Side chains at the interface of a minibinder and an acetyltransferase

The surface covered by the binder centred on a target helix with exposed hydrophobic side chains and the strands beside it, bordered by loops bearing charged and aromatic residues. The target was ribosomal-protein-alanine acetyltransferase from Thermoplasmata, and the binder was a 78-residue, three-helix miniprotein that faced it mainly with helices 1 and 3.

Target sequence: MAVVVARRFKKDDFFPVMKLIYKIFPERYDPFLIINLSEVFSDGFIVAEENNKIVGFIIGVKTSEETARILLLGVEEKHRDKGVGSLLLNRFIREMILNGSRYVQLEVRMGNKKAINFYKKHGFHITQILPRLYRNGEDGYLMERRL

Starting binder sequence: MRRITWREQKERLRAALERLIARTRRKIEREGPTRDTVEMLRVLLALRAVLAADSPDDDPDVSTVIVGLKELMMRLAQ

All structures and changes in binding were computed, and none was checked by experiment. Each step placed one or more mutations in the parent, meaning the best binder up to that point, and was compared with it.

1. D59T + M73E scored far below the parent. No reliable pose was obtained for this variant. In the parent, helix 3 residue M73 had rested against target Y29 and L33, while D59 had no lasting contact. Burying a carboxylate among those side chains was probably costly, although the two mutations were not tested apart.

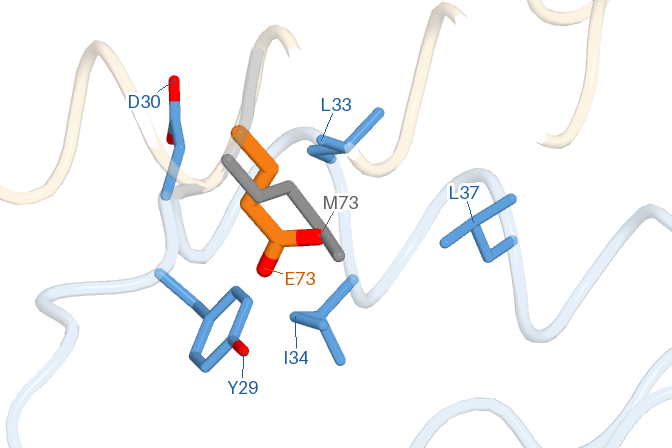
M73E, with the old side chain in gray, the new one in orange, and target Y29, D30, L33, I34 and L37 in blue. Here and below, any dashes link polar atoms that lie close in one sampled model; some don't hold up in repeat predictions, and the text doesn't count them.

2. D59E was computed to be highly favorable and was carried forward. Neither acid held a steady contact with the target from this helix 3 position. Elsewhere, binder R12 gained a hydrogen bond to the backbone of target E39, but the contacts did not readily explain so large an effect from one added methylene.

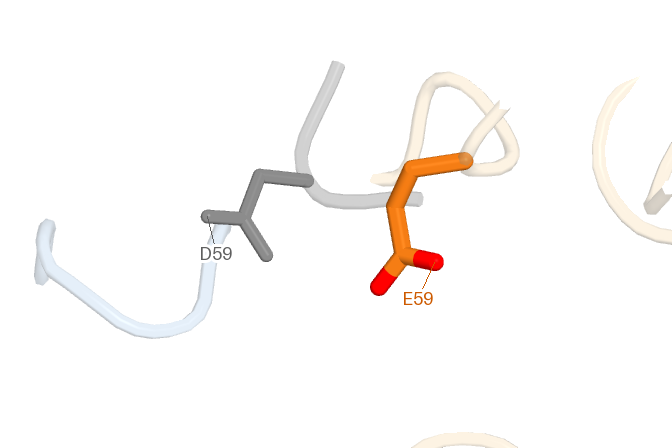
D59E, with the old binder overlaid on the new pose and no target residue near enough to draw.

3. Q9I + I66E was expected to give a much weaker binder. On helix 1, I9 kept the glutamine's contact with target F41 and added K62. On helix 3, I66 had fitted against target F41, V61 and T63, whereas E66 only grazed T63 and Q105. The pose shifted, and binder R3 lost a salt bridge to target E95. A charge on the hydrophobic patch was the likelier cause, though it was not isolated.

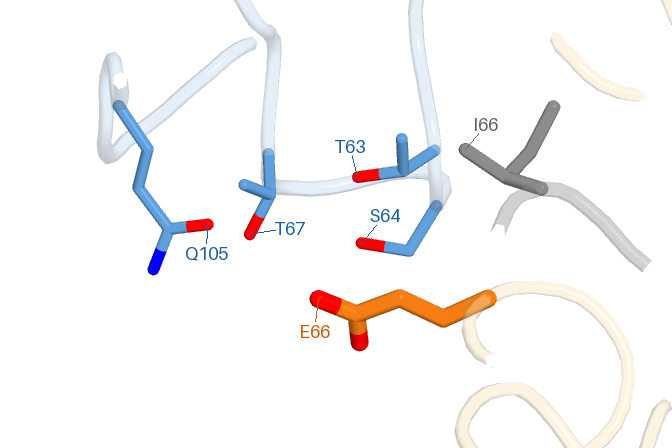
I66E, with the old binder overlaid on the new pose, beside target T63, S64, T67 and Q105.

4. L13Y + R23F, both on helix 1, scored far below the parent. Y13 stayed against target V40 and added a hydrogen bond to the backbone of K62. F23 still met target F32 but could not replace the arginine's salt bridge to D30, and binder I66 lost touch with target F41. The missing charge, the added bulk or both may have been responsible.

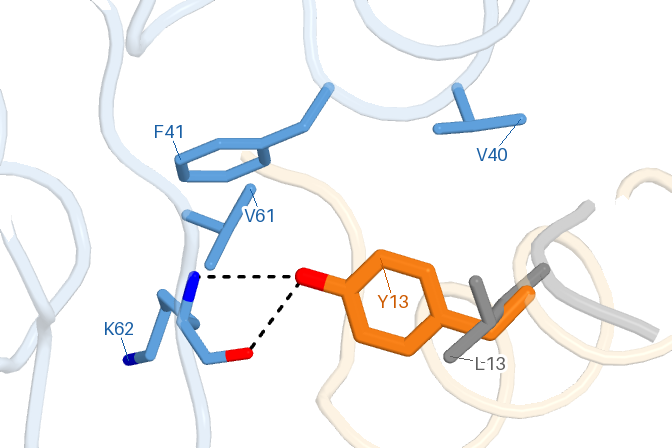
L13Y with target V40, F41, V61 and K62.

5. D36R was computed to be unfavorable. This helix 2 position had no persistent target contact before or after the charge reversal. Binder E59 came against target S64 while binder I66 left target T63, so any effect on the interface appeared indirect.

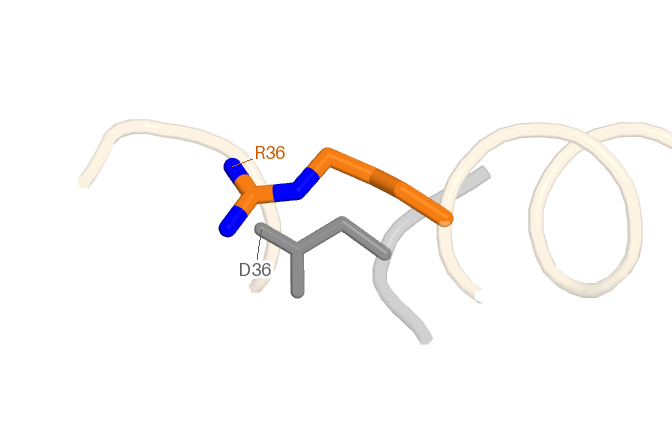
D36R, with no target residue close enough to show.

6. W6K + A77W was expected to make a much weaker binder, and its complex could not be modelled with confidence. On helix 1, W6 had lain across target K62, T63, S64 and E65; on helix 3, A77 had sat against target E27 and R28. Removing a broad ring at one site and crowding one into the other were both plausible costs.

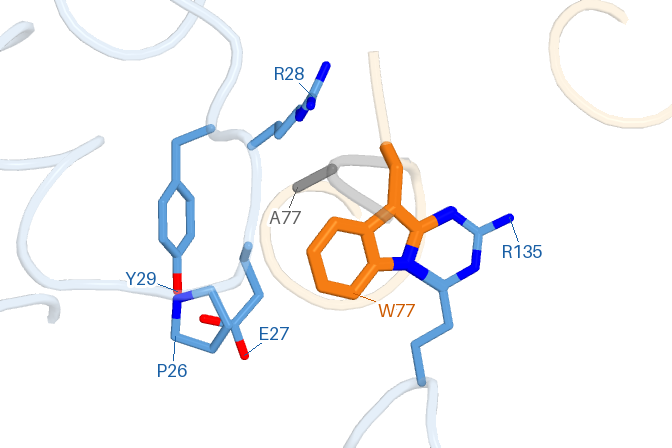
A77W with target P26, E27, R28, Y29 and R135.

7. R23E alone was computed to be strongly unfavorable. Glutamate preserved the contact with target F32 but lost the salt bridge to D30, and binder R19 also parted from target F32. The result suggested that, in this parent, a positive charge near target D30 mattered and a second acid was poorly tolerated.

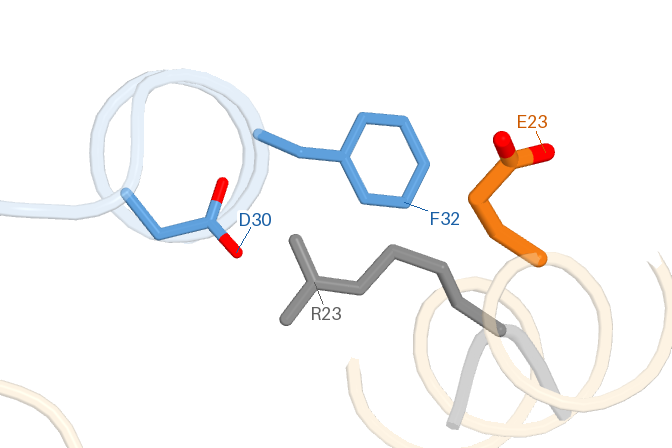
R23E beside target D30 and F32.

8. I66V scored far below the parent. Valine, one carbon smaller, retained target V61 and T63 but no longer reached F41. Since both side chains are hydrophobic and beta-branched, the lost contact with the aromatic ring was the simplest explanation.

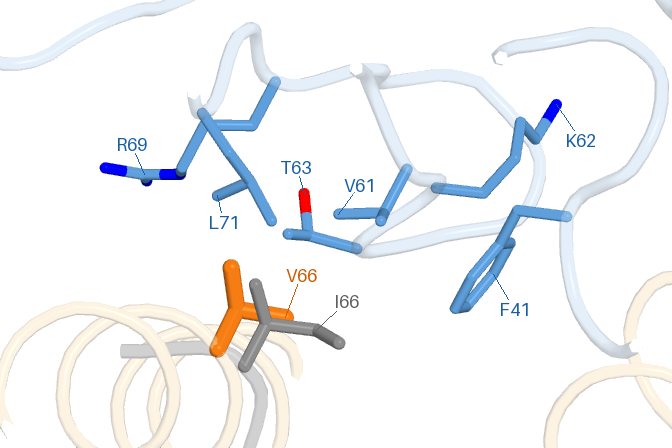
I66V among target F41, V61, K62, T63, R69 and L71.

9. W6R + K70I was expected to yield a stronger binder and became the parent. R6 covered less than tryptophan had, keeping only target S64 and E65. On helix 3, I70 exchanged the lysine's salt bridge to target E107 for nonpolar contact with V61 and L71. Binder R3 and E59 gained hydrogen bonds to the backbones of target N99 and E65, respectively. Better hydrophobic cover of the strands may have outweighed the losses, but neither mutation could be credited alone.

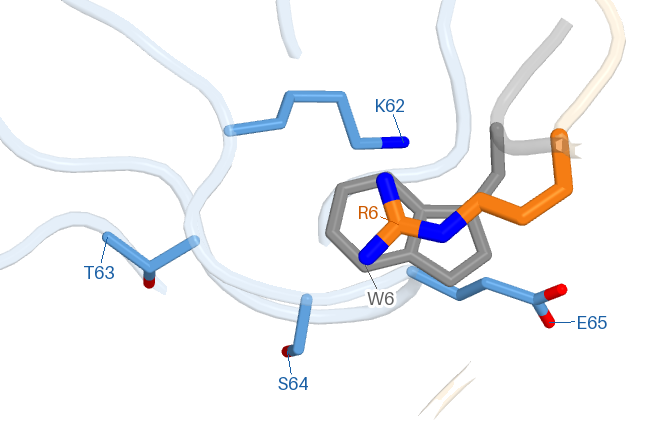
W6R alongside target K62, T63, S64 and E65.

10. R3N + A77L was computed to be unfavorable. In the binder's opening loop, N3 still touched target N99 but lacked the arginine's hydrogen bond to it. A77 had contacted target Y29 and formed a backbone-to-backbone hydrogen bond with R28, whereas L77 merely brushed R28. Each site thus lost a hydrogen bond, the second perhaps because leucine held the main chains apart.

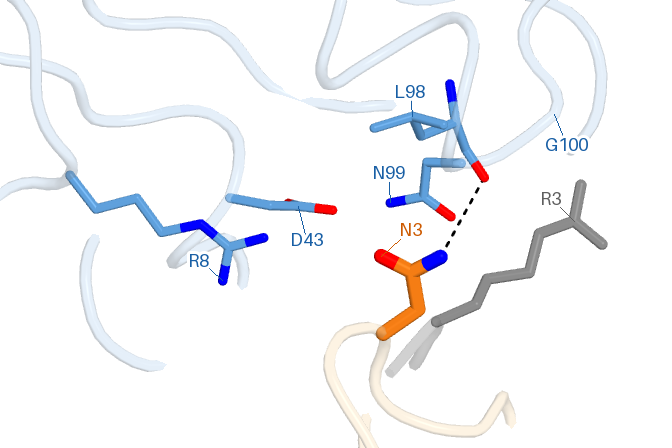
R3N with target R8, D43, L98, N99 and G100.

11. I66V + V67E scored above the parent, and both mutations were kept. V66 gave up target K62 but held T63 and, unlike in step 8, F41. Its helix 3 neighbor E67 stayed against target T63 and added a salt bridge to R69. That ion pair may have helped, and valine may have been acceptable because it now reached the ring. The parent had also changed since step 8, so the comparison did not isolate V67E.

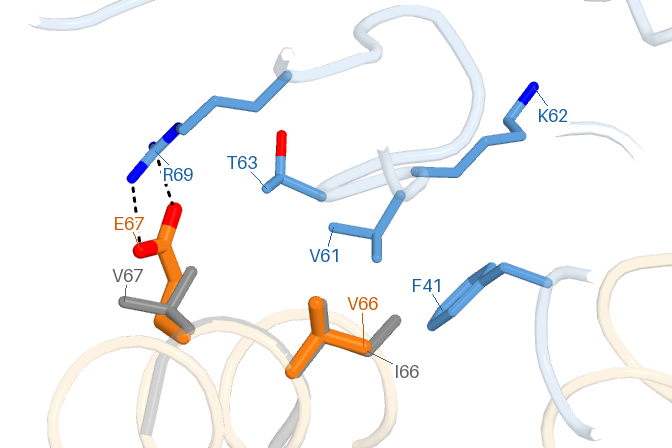
I66V + V67E with target F41, V61, K62, T63 and R69.

12. E59D scored about level with the parent, which retained E59. Both acids lay against target S64 and E65 and hydrogen-bonded to the E65 backbone, despite the nearby like charge. Reversing step 2 therefore made little difference here, possibly because the shorter side chain could now engage the target too.

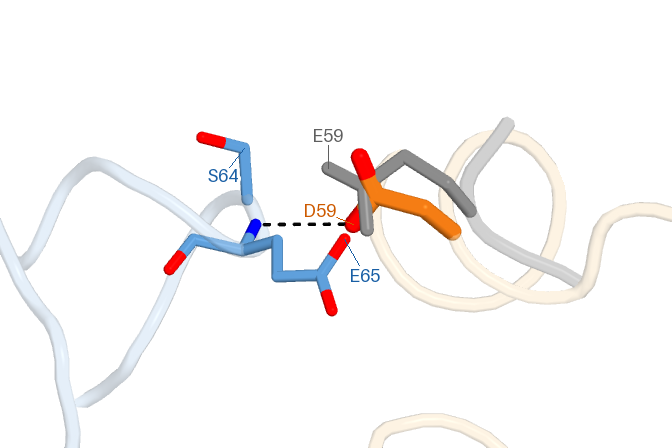
E59D next to target S64 and E65.

13. L20V was expected to produce a weaker binder. From helix 1, both side chains touched target F32, L33 and N36, so no lost partner accounted for the result. The shorter valine may have filled the space less well, and it is also less suited to a helix than leucine.

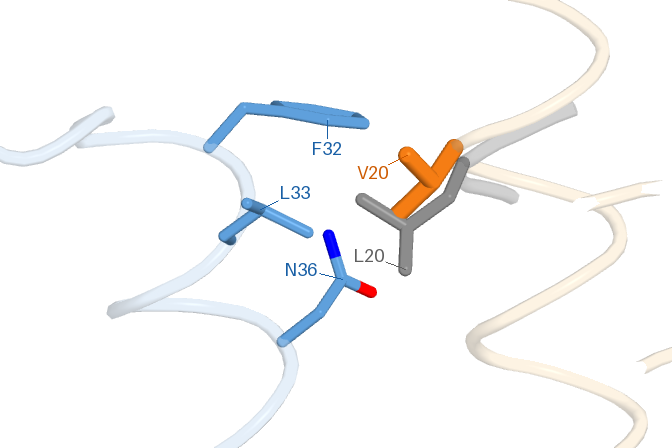
L20V facing target F32, L33 and N36.

14. M1N + R12T scored below the parent. The binder's first residue had no stable contact in either form, and T12 on helix 1 met target V40 as arginine had. Farther away, binder M40 and M73 lost target L33 and binder M74 lost target L71, while M73 gained target L72. Contacts at the mutated sites offered no clear explanation.

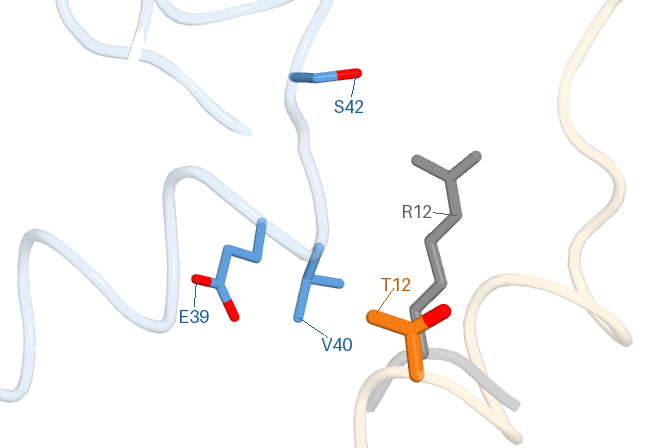
R12T with target E39, V40 and S42.

15. R19L was computed to be unfavorable. The helix 1 arginine had made a hydrogen bond to target N36 and a salt bridge to E39. Leucine could form neither and only skimmed N36, which suggested that this polar part of the target helix called for a long, positively charged donor.

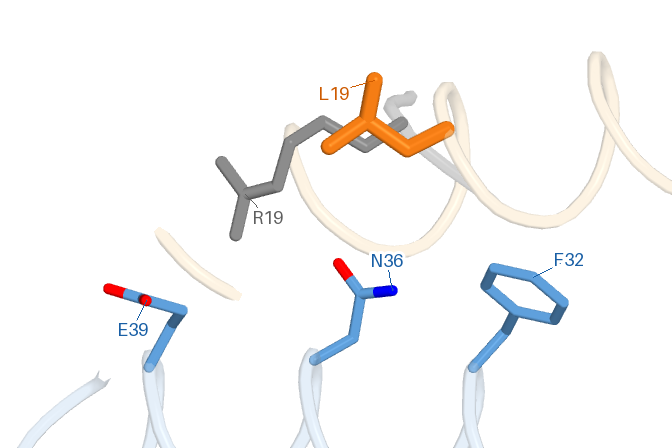
R19L opposite target F32, N36 and E39.

16. I4M was computed to be roughly neutral and was not adopted. This binder loop position traded a marginal contact with target S42 for an equally faint one with V40, consistent with a minor role at the rim.

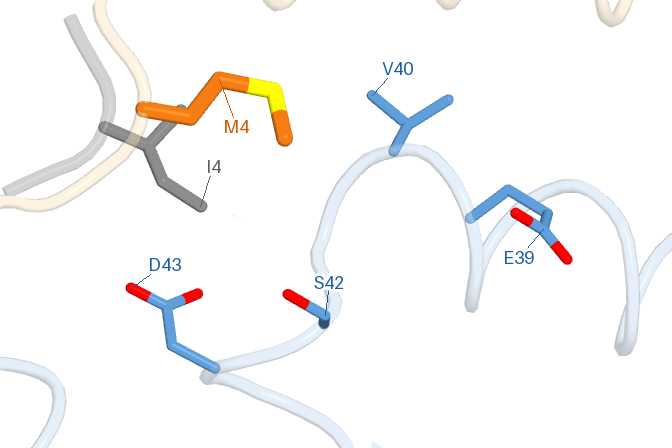
I4M near target E39, V40, S42 and D43.

17. R23I + A77Y was expected to give a weaker binder. I23 kept target F32, and R23 had no salt bridge to lose in this parent. Y77 made only glancing contact with target E27, R28 and Y29, and the alanine's backbone hydrogen bond to R28 disappeared. This again hinted at limited room around binder position 77, although the mutations were not separated.

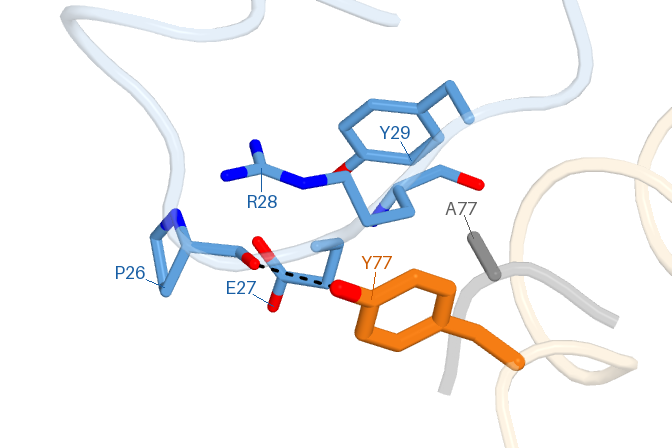
A77Y beside target P26, E27, R28 and Y29.

18. L20H + E59S scored far below the parent. H20 remained against target F32 and L33 but lost N36. S59 gave up the glutamate's contacts with target S64 and E65, including the hydrogen bond, and binder R6 also left target S64. A polar ring on a hydrophobic patch and a side chain too short to reach could both have contributed.

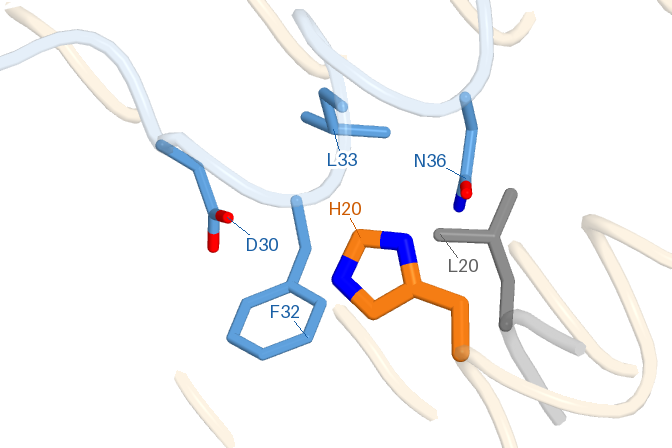
L20H with target D30, F32, L33 and N36.

19. R6S + M73Y was computed to be very unfavorable. S6 no longer reached target S64 and E65. M73 had nestled among target Y29, L33, I34 and L71, whereas Y73 met only D30 and L33. The rigid ring probably fitted less well than flexible methionine, though the loss at binder position 6 may have mattered as well.

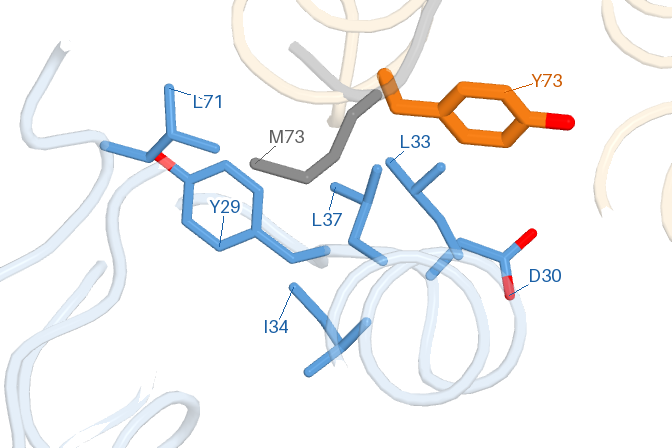
M73Y among target Y29, D30, L33, I34, L37 and L71.

The best design overall came from step 11 and differed from the start by W6R + D59E + I66V + V67E + K70I. It was expected to be a much stronger binder than the starting design, and its interface was predicted with confidence.

Final binder sequence: MRRITRREQKERLRAALERLIARTRRKIEREGPTRDTVEMLRVLLALRAVLAADSPDDEPDVSTVVEGLIELMMRLAQ

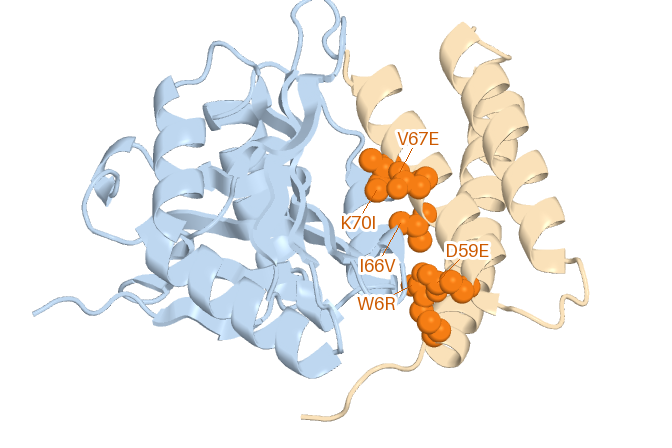
The whole final complex, with the target in pale blue, the binder in pale orange and the side chains that differ from the start as orange spheres.

Against this target, the predictions favored a hydrophobic centre built from aliphatic side chains and methionine. Binder L20 covered target F32 and L33, binder I70 covered target V61 and L71, and binder M73 fitted among target Y29, L33, I34 and L71. Binder position 66 did best with a nonpolar residue that reached target F41, which valine managed in only one of two settings. Alanine at binder position 77 allowed a backbone hydrogen bond to target R28.

Around that centre, the predictions favored complementary charges: binder R19 opposite target E39, binder R23 near target D30 and F32, and binder E67 opposite target R69. In the best design, binder R6 and an acid at position 59 lay against target S64 and E65. They disfavored an acid at binder position 23, leucine at 19 and valine at 20. On the less certain evidence of paired mutations, they also argued against acids at 66 or 73, polar rings at 20 or 73, serine at 6 or 59, and bulky side chains at 77.